The target was a bacterial transcriptional regulator of the AraC family, or possibly a single domain of it.

Target sequence: MNVNQETLEKISTMSGTKLKNLFKEKYGQSITEYTQGKRMNVAETLLLNTKLPIKEIAQSVGYSSHSKFSIYYKRYKGKLPSEVRNLTCDHHNLNCDCSD

Its site was largely helical, with leucines and aromatic residues interspersed among lysines, an arginine and small polar side chains. The binder, a 93-residue minibinder, faced it mainly with helices 2 and 3.

Starting binder: MSEFEKYIEELNQLVEFIKKLFEELKKNGGGGDEELKEMIIAANVKFWAIMEKQASKLARALKKEESEEARKAFKASAKARREIDEIFKEFFQ

Both the structures and the binding outcomes were computational estimates, and none was measured. Each variant was built from, and compared with, the best binder so far, called the parent sequence.

## Variant 1: p.Lys37Leu

The mutation was p.Lys37Leu, and the predicted hold on the target became tighter. Lys37, on helix 2, had no steady partner, whereas leucine lay against target Lys18, Leu19 and Leu22. The pose shifted: binder Ile41 reached target Leu19, Leu22 and Phe23, while some contacts nearer the target's N-terminus disappeared. A nonpolar side chain probably suited this leucine-rich patch better than a positive one. The variant became the parent sequence.

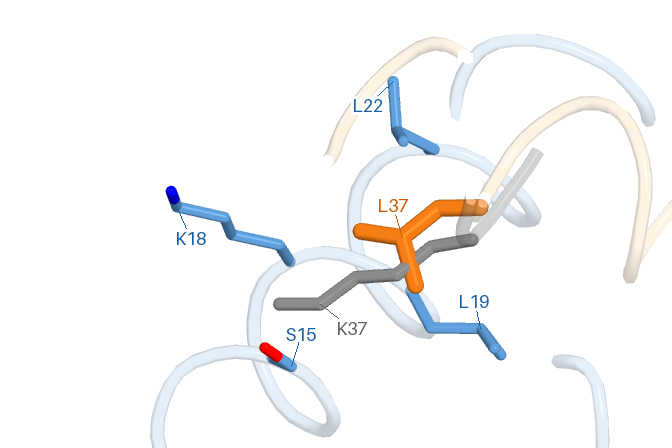
The p.Lys37Leu mutation, with the old binder overlaid on the new pose, the old side chain gray, the new orange, and target Ser15, Lys18, Leu19 and Leu22 blue. Here and below, any dashes link polar atoms that lie close in one sampled model; the text counts only contacts that most of the models share.

## Variant 2: p.Trp48Phe

Engineered into the parent sequence, p.Trp48Phe loosened modelled binding. The helix 2 tryptophan had spanned target Thr35, Lys38 and Arg39. Phenylalanine lost Arg39, suggesting that the larger ring system covered this surface better. Tryptophan was retained.

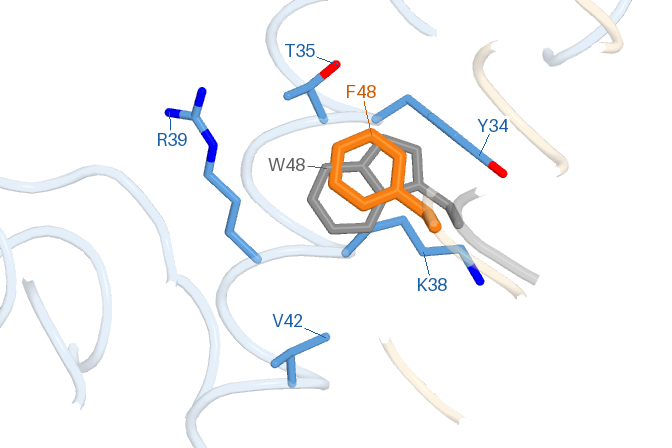
The p.Trp48Phe mutation beside target Thr35, Lys38 and Arg39.

## Variant 3: p.Asp85Asn

Next to the parent sequence, p.Asp85Asn was predicted to bind about equally well. Asp85, on helix 3, had formed a salt bridge with target Arg39, whereas asparagine only grazed that residue and Gly62. The ion pair apparently brought little net benefit. The mutation was not kept.

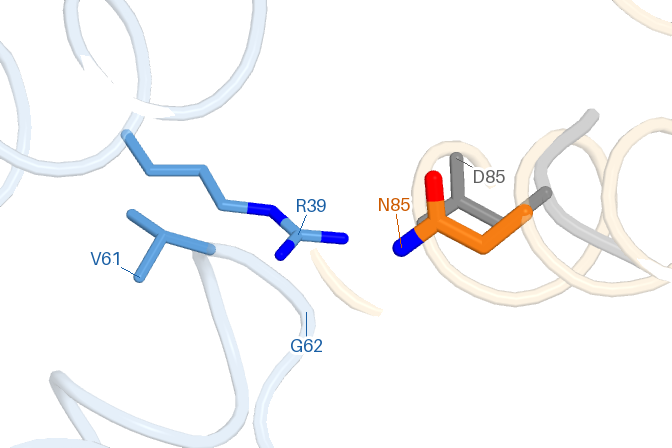
The p.Asp85Asn mutation with target Arg39, Val61 and Gly62.

## Variant 4: p.Asp85Arg and p.Glu90Asp

When p.Asp85Arg and p.Glu90Asp were put into helix 3, computed affinity held. Arg85 gave up the bridge to target Arg39, and Asp90 lost glutamate's faint contact with target Ser12. Even charge reversal at position 85 was thus tolerated in this pair. Neither mutation was adopted.

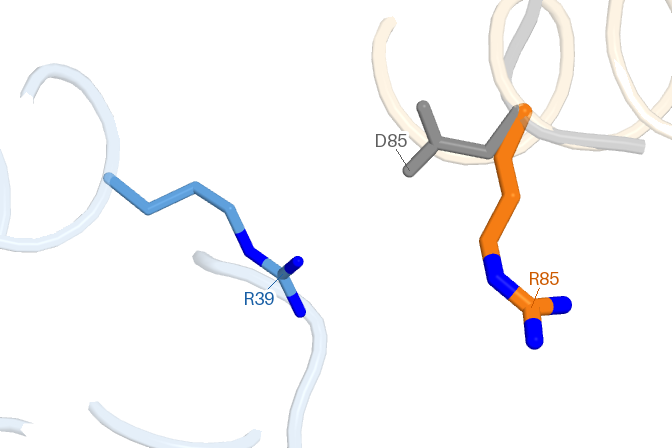
The p.Asp85Arg mutation with target Arg39.

## Variant 5: p.Phe91Glu

In silico, the affinity of p.Phe91Glu declined relative to the parent sequence. Phe91, near the end of helix 3, had rested on target Ser15, Gly16 and Leu19 and made a backbone hydrogen bond with Ser12. Glutamate merely brushed the small residues and missed Leu19. A carboxylate, which favors water, was probably a poor substitute for a ring on this uncharged surface. Phenylalanine stayed.

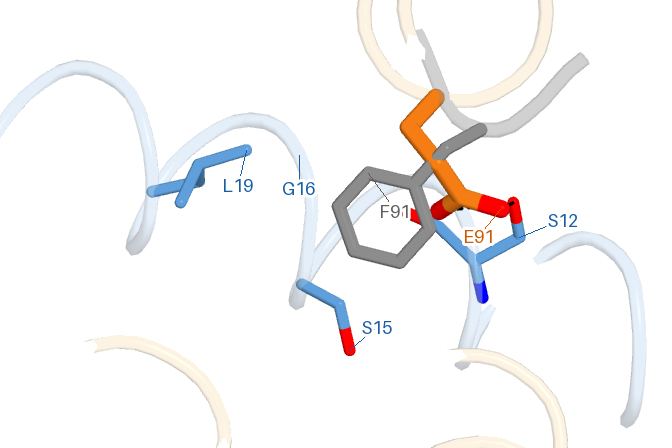
The p.Phe91Glu mutation near target Ser12, Ser15, Gly16 and Leu19.

## Variant 6: p.Trp48Phe and p.Glu52Gln

The mutations were p.Trp48Phe and p.Glu52Gln, and the predicted hold became far looser. Phenylalanine again missed target Arg39. One turn along helix 2, Glu52 had formed a salt bridge with target Lys38 and a hydrogen bond with Asn41; glutamine instead met target Val42 and hydrogen-bonded to Thr45. The decline exceeded that of p.Trp48Phe alone, suggesting that this charge mattered, at least alongside Phe48. Both were discarded.

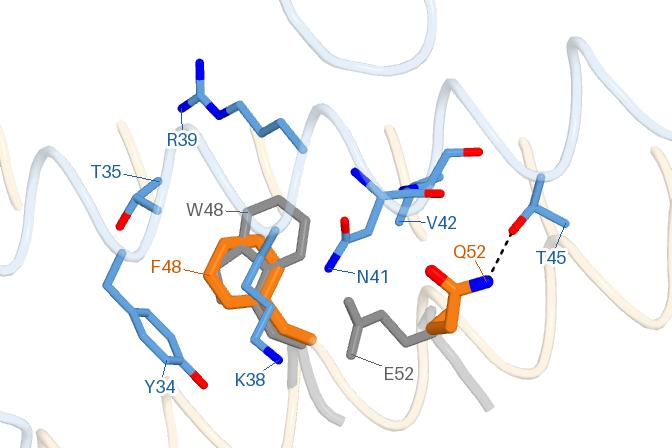
The p.Trp48Phe and p.Glu52Gln mutations with target Lys38, Arg39, Asn41, Val42 and Thr45.

## Variant 7: p.Asp85Leu

Introduced into the parent sequence, p.Asp85Leu tightened modelled binding. Leucine replaced the salt bridge with packing against target Arg39, and binder Trp48, Leu62 and Phe74 gained target Tyr34, Thr50 and Leu46, respectively. Since asparagine and arginine had brought no gain, nonpolar contact, perhaps with the methylene groups of Arg39, was a likelier cause than simple removal of the acid. The mutation was carried forward.

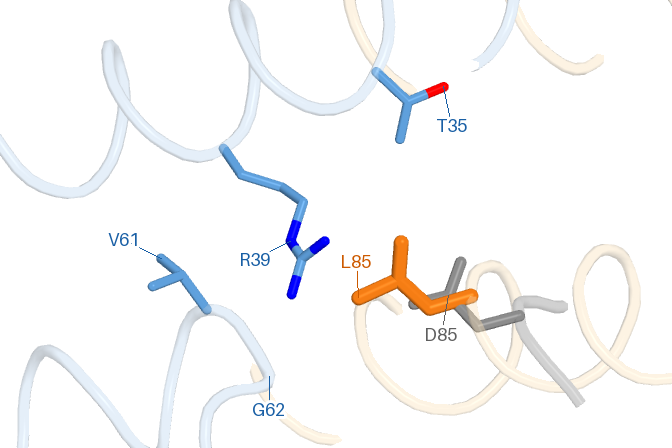
The p.Asp85Leu mutation among target Thr35, Arg39, Val61 and Gly62.

## Variant 8: p.Phe92Met

Compared with the parent sequence, p.Phe92Met was expected to bind about as well. At the end of helix 3, Phe92 had touched target Gly16, Leu19 and Lys20. Methionine exchanged Gly16 for target Ile31 and added a backbone hydrogen bond with Lys20, apparently an even trade between hydrophobic side chains. Phenylalanine remained.

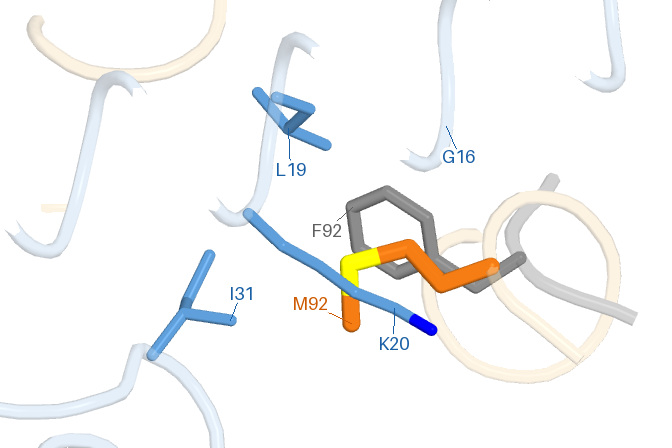
The p.Phe92Met mutation with target Gly16, Leu19, Lys20 and Ile31.

## Variant 9: p.Asp33Glu

With p.Asp33Glu in the binder, computed affinity held steady. This helix 2 aspartate had paired with target Lys18, while the longer glutamate hydrogen-bonded to target Ser15 instead. One polar contact seemed to offset the other, and the parent sequence was unchanged.

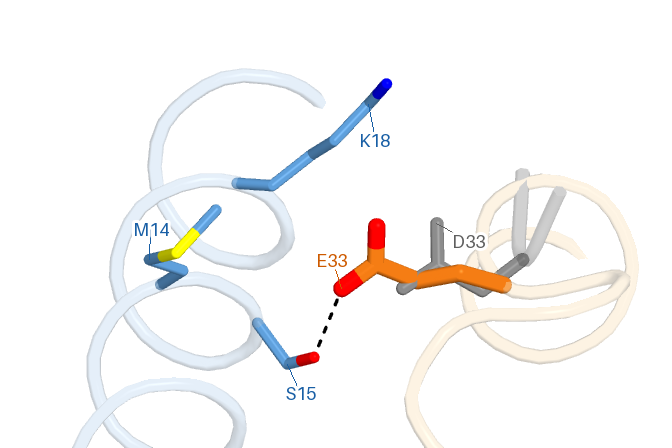
The p.Asp33Glu mutation near target Met14, Ser15 and Lys18.

## Variant 10: p.Asp33Glu and p.Arg81Ile

In silico, combining p.Asp33Glu with p.Arg81Ile improved affinity over the parent sequence. Glu33 now engaged both Ser15 and Lys18 of the target. On helix 3, Arg81 had hydrogen-bonded to the backbone of target Ser60, whereas isoleucine nestled against Val61, a natural partner for a branched hydrocarbon. Because p.Asp33Glu alone had been neutral, isoleucine probably drove the gain, although the two may have cooperated. Both entered the parent sequence.

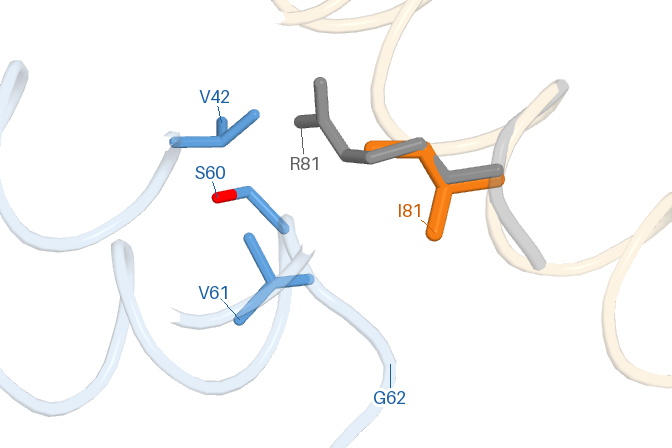
The p.Arg81Ile mutation beside target Val42, Ser60, Val61 and Gly62.

## Variant 11: p.Ala42Ser

The mutation was p.Ala42Ser, and the predicted hold was neither tighter nor looser. Neither side chain at this helix 2 position made steady contact with the target, so the added hydroxyl had no evident partner. Alanine was kept.

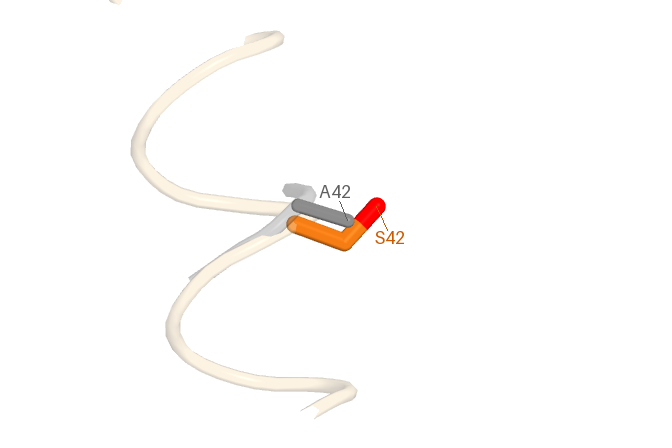
The p.Ala42Ser mutation, with no target residue near enough to draw.

## Variant 12: p.Phe92Met

Engineered into the updated parent sequence, p.Phe92Met preserved modelled binding. Phenylalanine by now reached target Ile31 itself. Methionine kept that contact along with target Leu19 and Lys20, lost Gly16, and again formed the backbone hydrogen bond. Either hydrophobic residue seemed adequate, and no change was made.

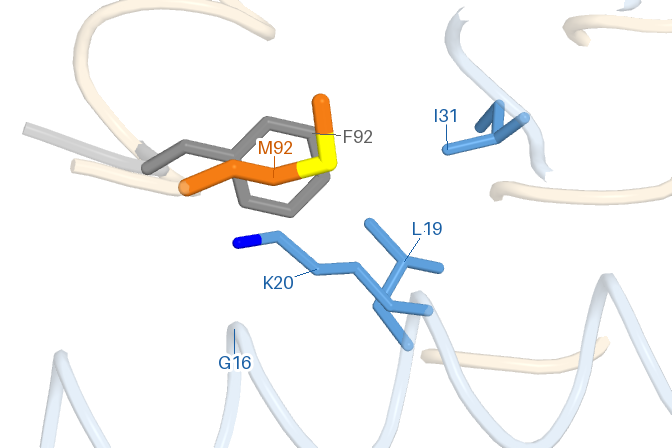
The p.Phe92Met mutation amid target Gly16, Leu19, Lys20 and Ile31.

## Variant 13: p.Met51Ala

Beside the parent sequence, p.Met51Ala was predicted to bind similarly. Methionine and alanine at this helix 2 position both only skimmed target Val42, suggesting that the longer chain added little to the interface. The mutation was set aside.

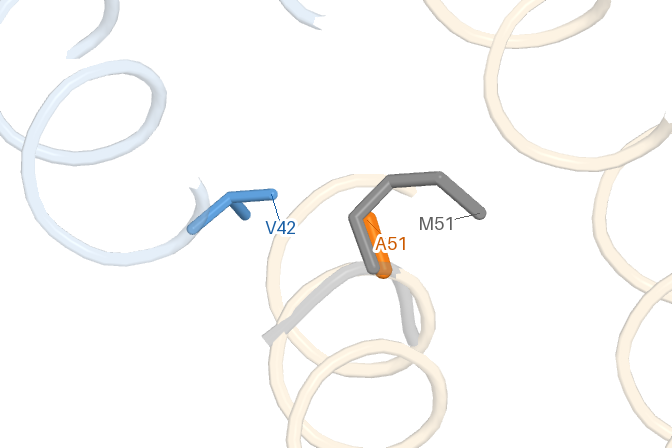
The p.Met51Ala mutation with target Val42.

## Variant 14: p.Met51Ala and p.Phe74Leu

When p.Met51Ala and p.Phe74Leu went in together, computed affinity stayed level. Ala51 again grazed target Val42. On helix 3, Phe74 had covered target Leu52, Glu56 and Ser60, of which leucine kept only Leu52. Binder Leu62 gained target Thr50 and Leu52, possibly compensating. Neither mutation was retained.

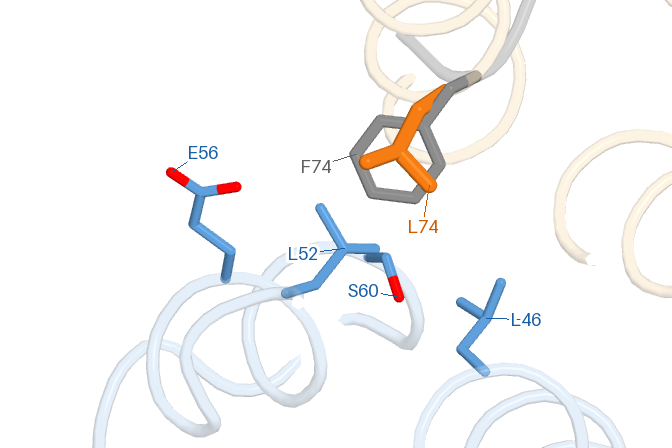
The p.Phe74Leu mutation near target Leu46, Leu52, Glu56 and Ser60.

## Variant 15: p.Gly29Ala

The calculated affinity of p.Gly29Ala was on par with that of the parent sequence. The loop glycine had no lasting contact, whereas alanine's methyl group met target Ile11, and binder Phe22 reached target Leu19. These added contacts brought no evident benefit, and glycine stayed.

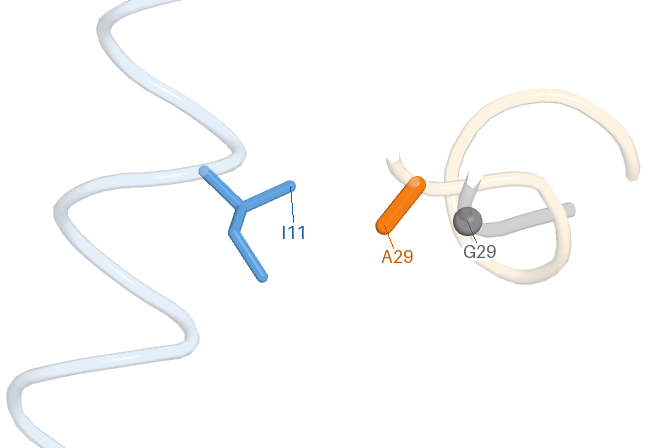
The p.Gly29Ala mutation beside target Ile11.

## Variant 16: p.Val45Tyr and p.Ala59Ile

The mutations were p.Val45Tyr and p.Ala59Ile, both on helix 2, and the predicted hold loosened. Tyrosine kept valine's target partners, Tyr27 and Tyr34, adding Phe23 and a backbone hydrogen bond with Tyr34. Isoleucine extended alanine's contact with target Asn49 to Thr45 and Leu46. However, binder Ala55, Phe74 and Phe91 lost contacts. The extra bulk may have disturbed the fit, although neither mutation was tested alone. Both were dropped.

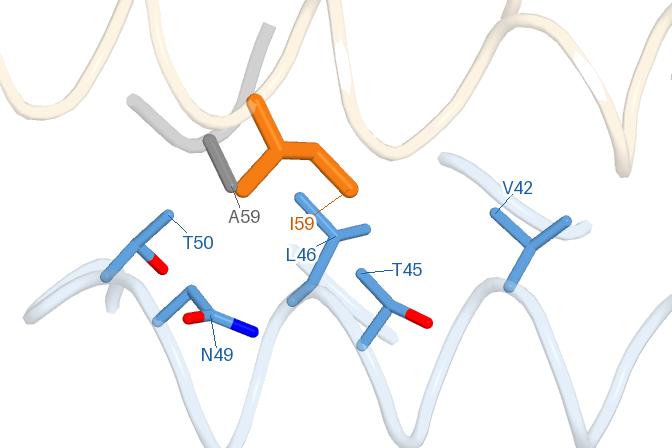
The p.Ala59Ile mutation with target Thr45, Leu46 and Asn49.

## Variant 17: p.Tyr7Asn

Built into the parent sequence, p.Tyr7Asn left modelled binding essentially unchanged. Neither residue at this helix 1 position steadily touched the target, and contacts gained and lost elsewhere apparently balanced. The mutation was not adopted.

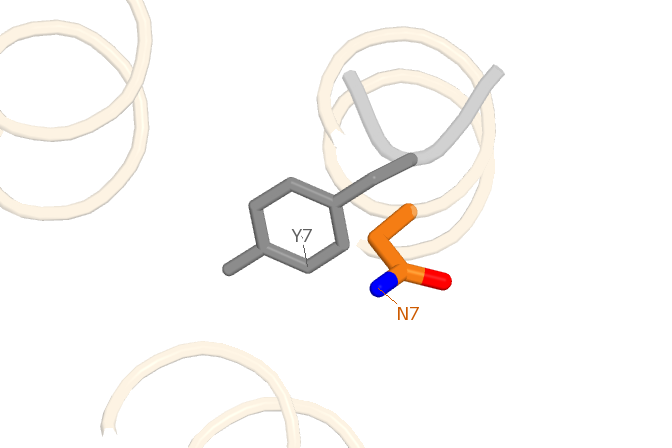
The p.Tyr7Asn mutation, with no target residue close enough to show.

## The resulting interface

The best design was variant 10, carrying p.Asp33Glu, p.Lys37Leu, p.Arg81Ile and p.Asp85Leu. Its interface was modelled with confidence, and its predicted binding was far better than that of the starting binder.

Final binder: MSEFEKYIEELNQLVEFIKKLFEELKKNGGGGEEELLEMIIAANVKFWAIMEKQASKLARALKKEESEEARKAFKASAKAIREILEIFKEFFQ

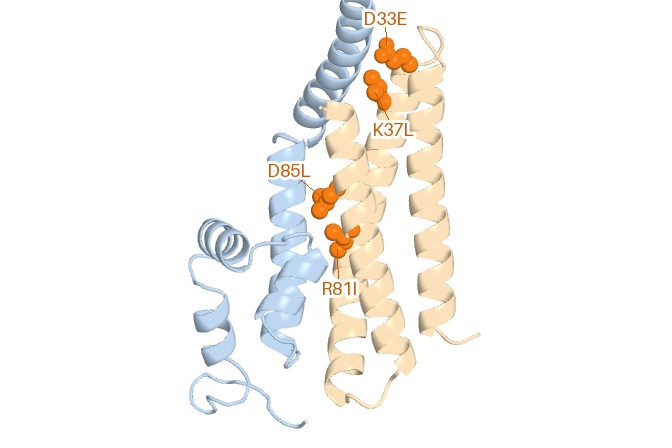
The whole final complex, with the target pale blue, the binder pale orange and side chains differing from the start as orange spheres.

The predictions favored hydrophobic coverage of two regions. Around target Leu19, this came from binder Leu37, Ile41, Phe88, Phe91 and Phe92, with methionine an acceptable alternative at position 92. Around target Arg39 and Val61, it came from the broad ring of binder Trp48 and the aliphatic Ile81 and Leu85.

Charge pairing appeared useful only in places. Binder Glu52 seemed worth keeping opposite target Lys38, and either acid served at position 33, but leucine outperformed aspartate opposite target Arg39. Binder positions 7, 29, 42, 51 and 74 tolerated the substitutions tried. The predictions argued against shrinking Trp48, especially while neutralizing Glu52, against an acid at position 91, and against enlarging Val45 and Ala59 together.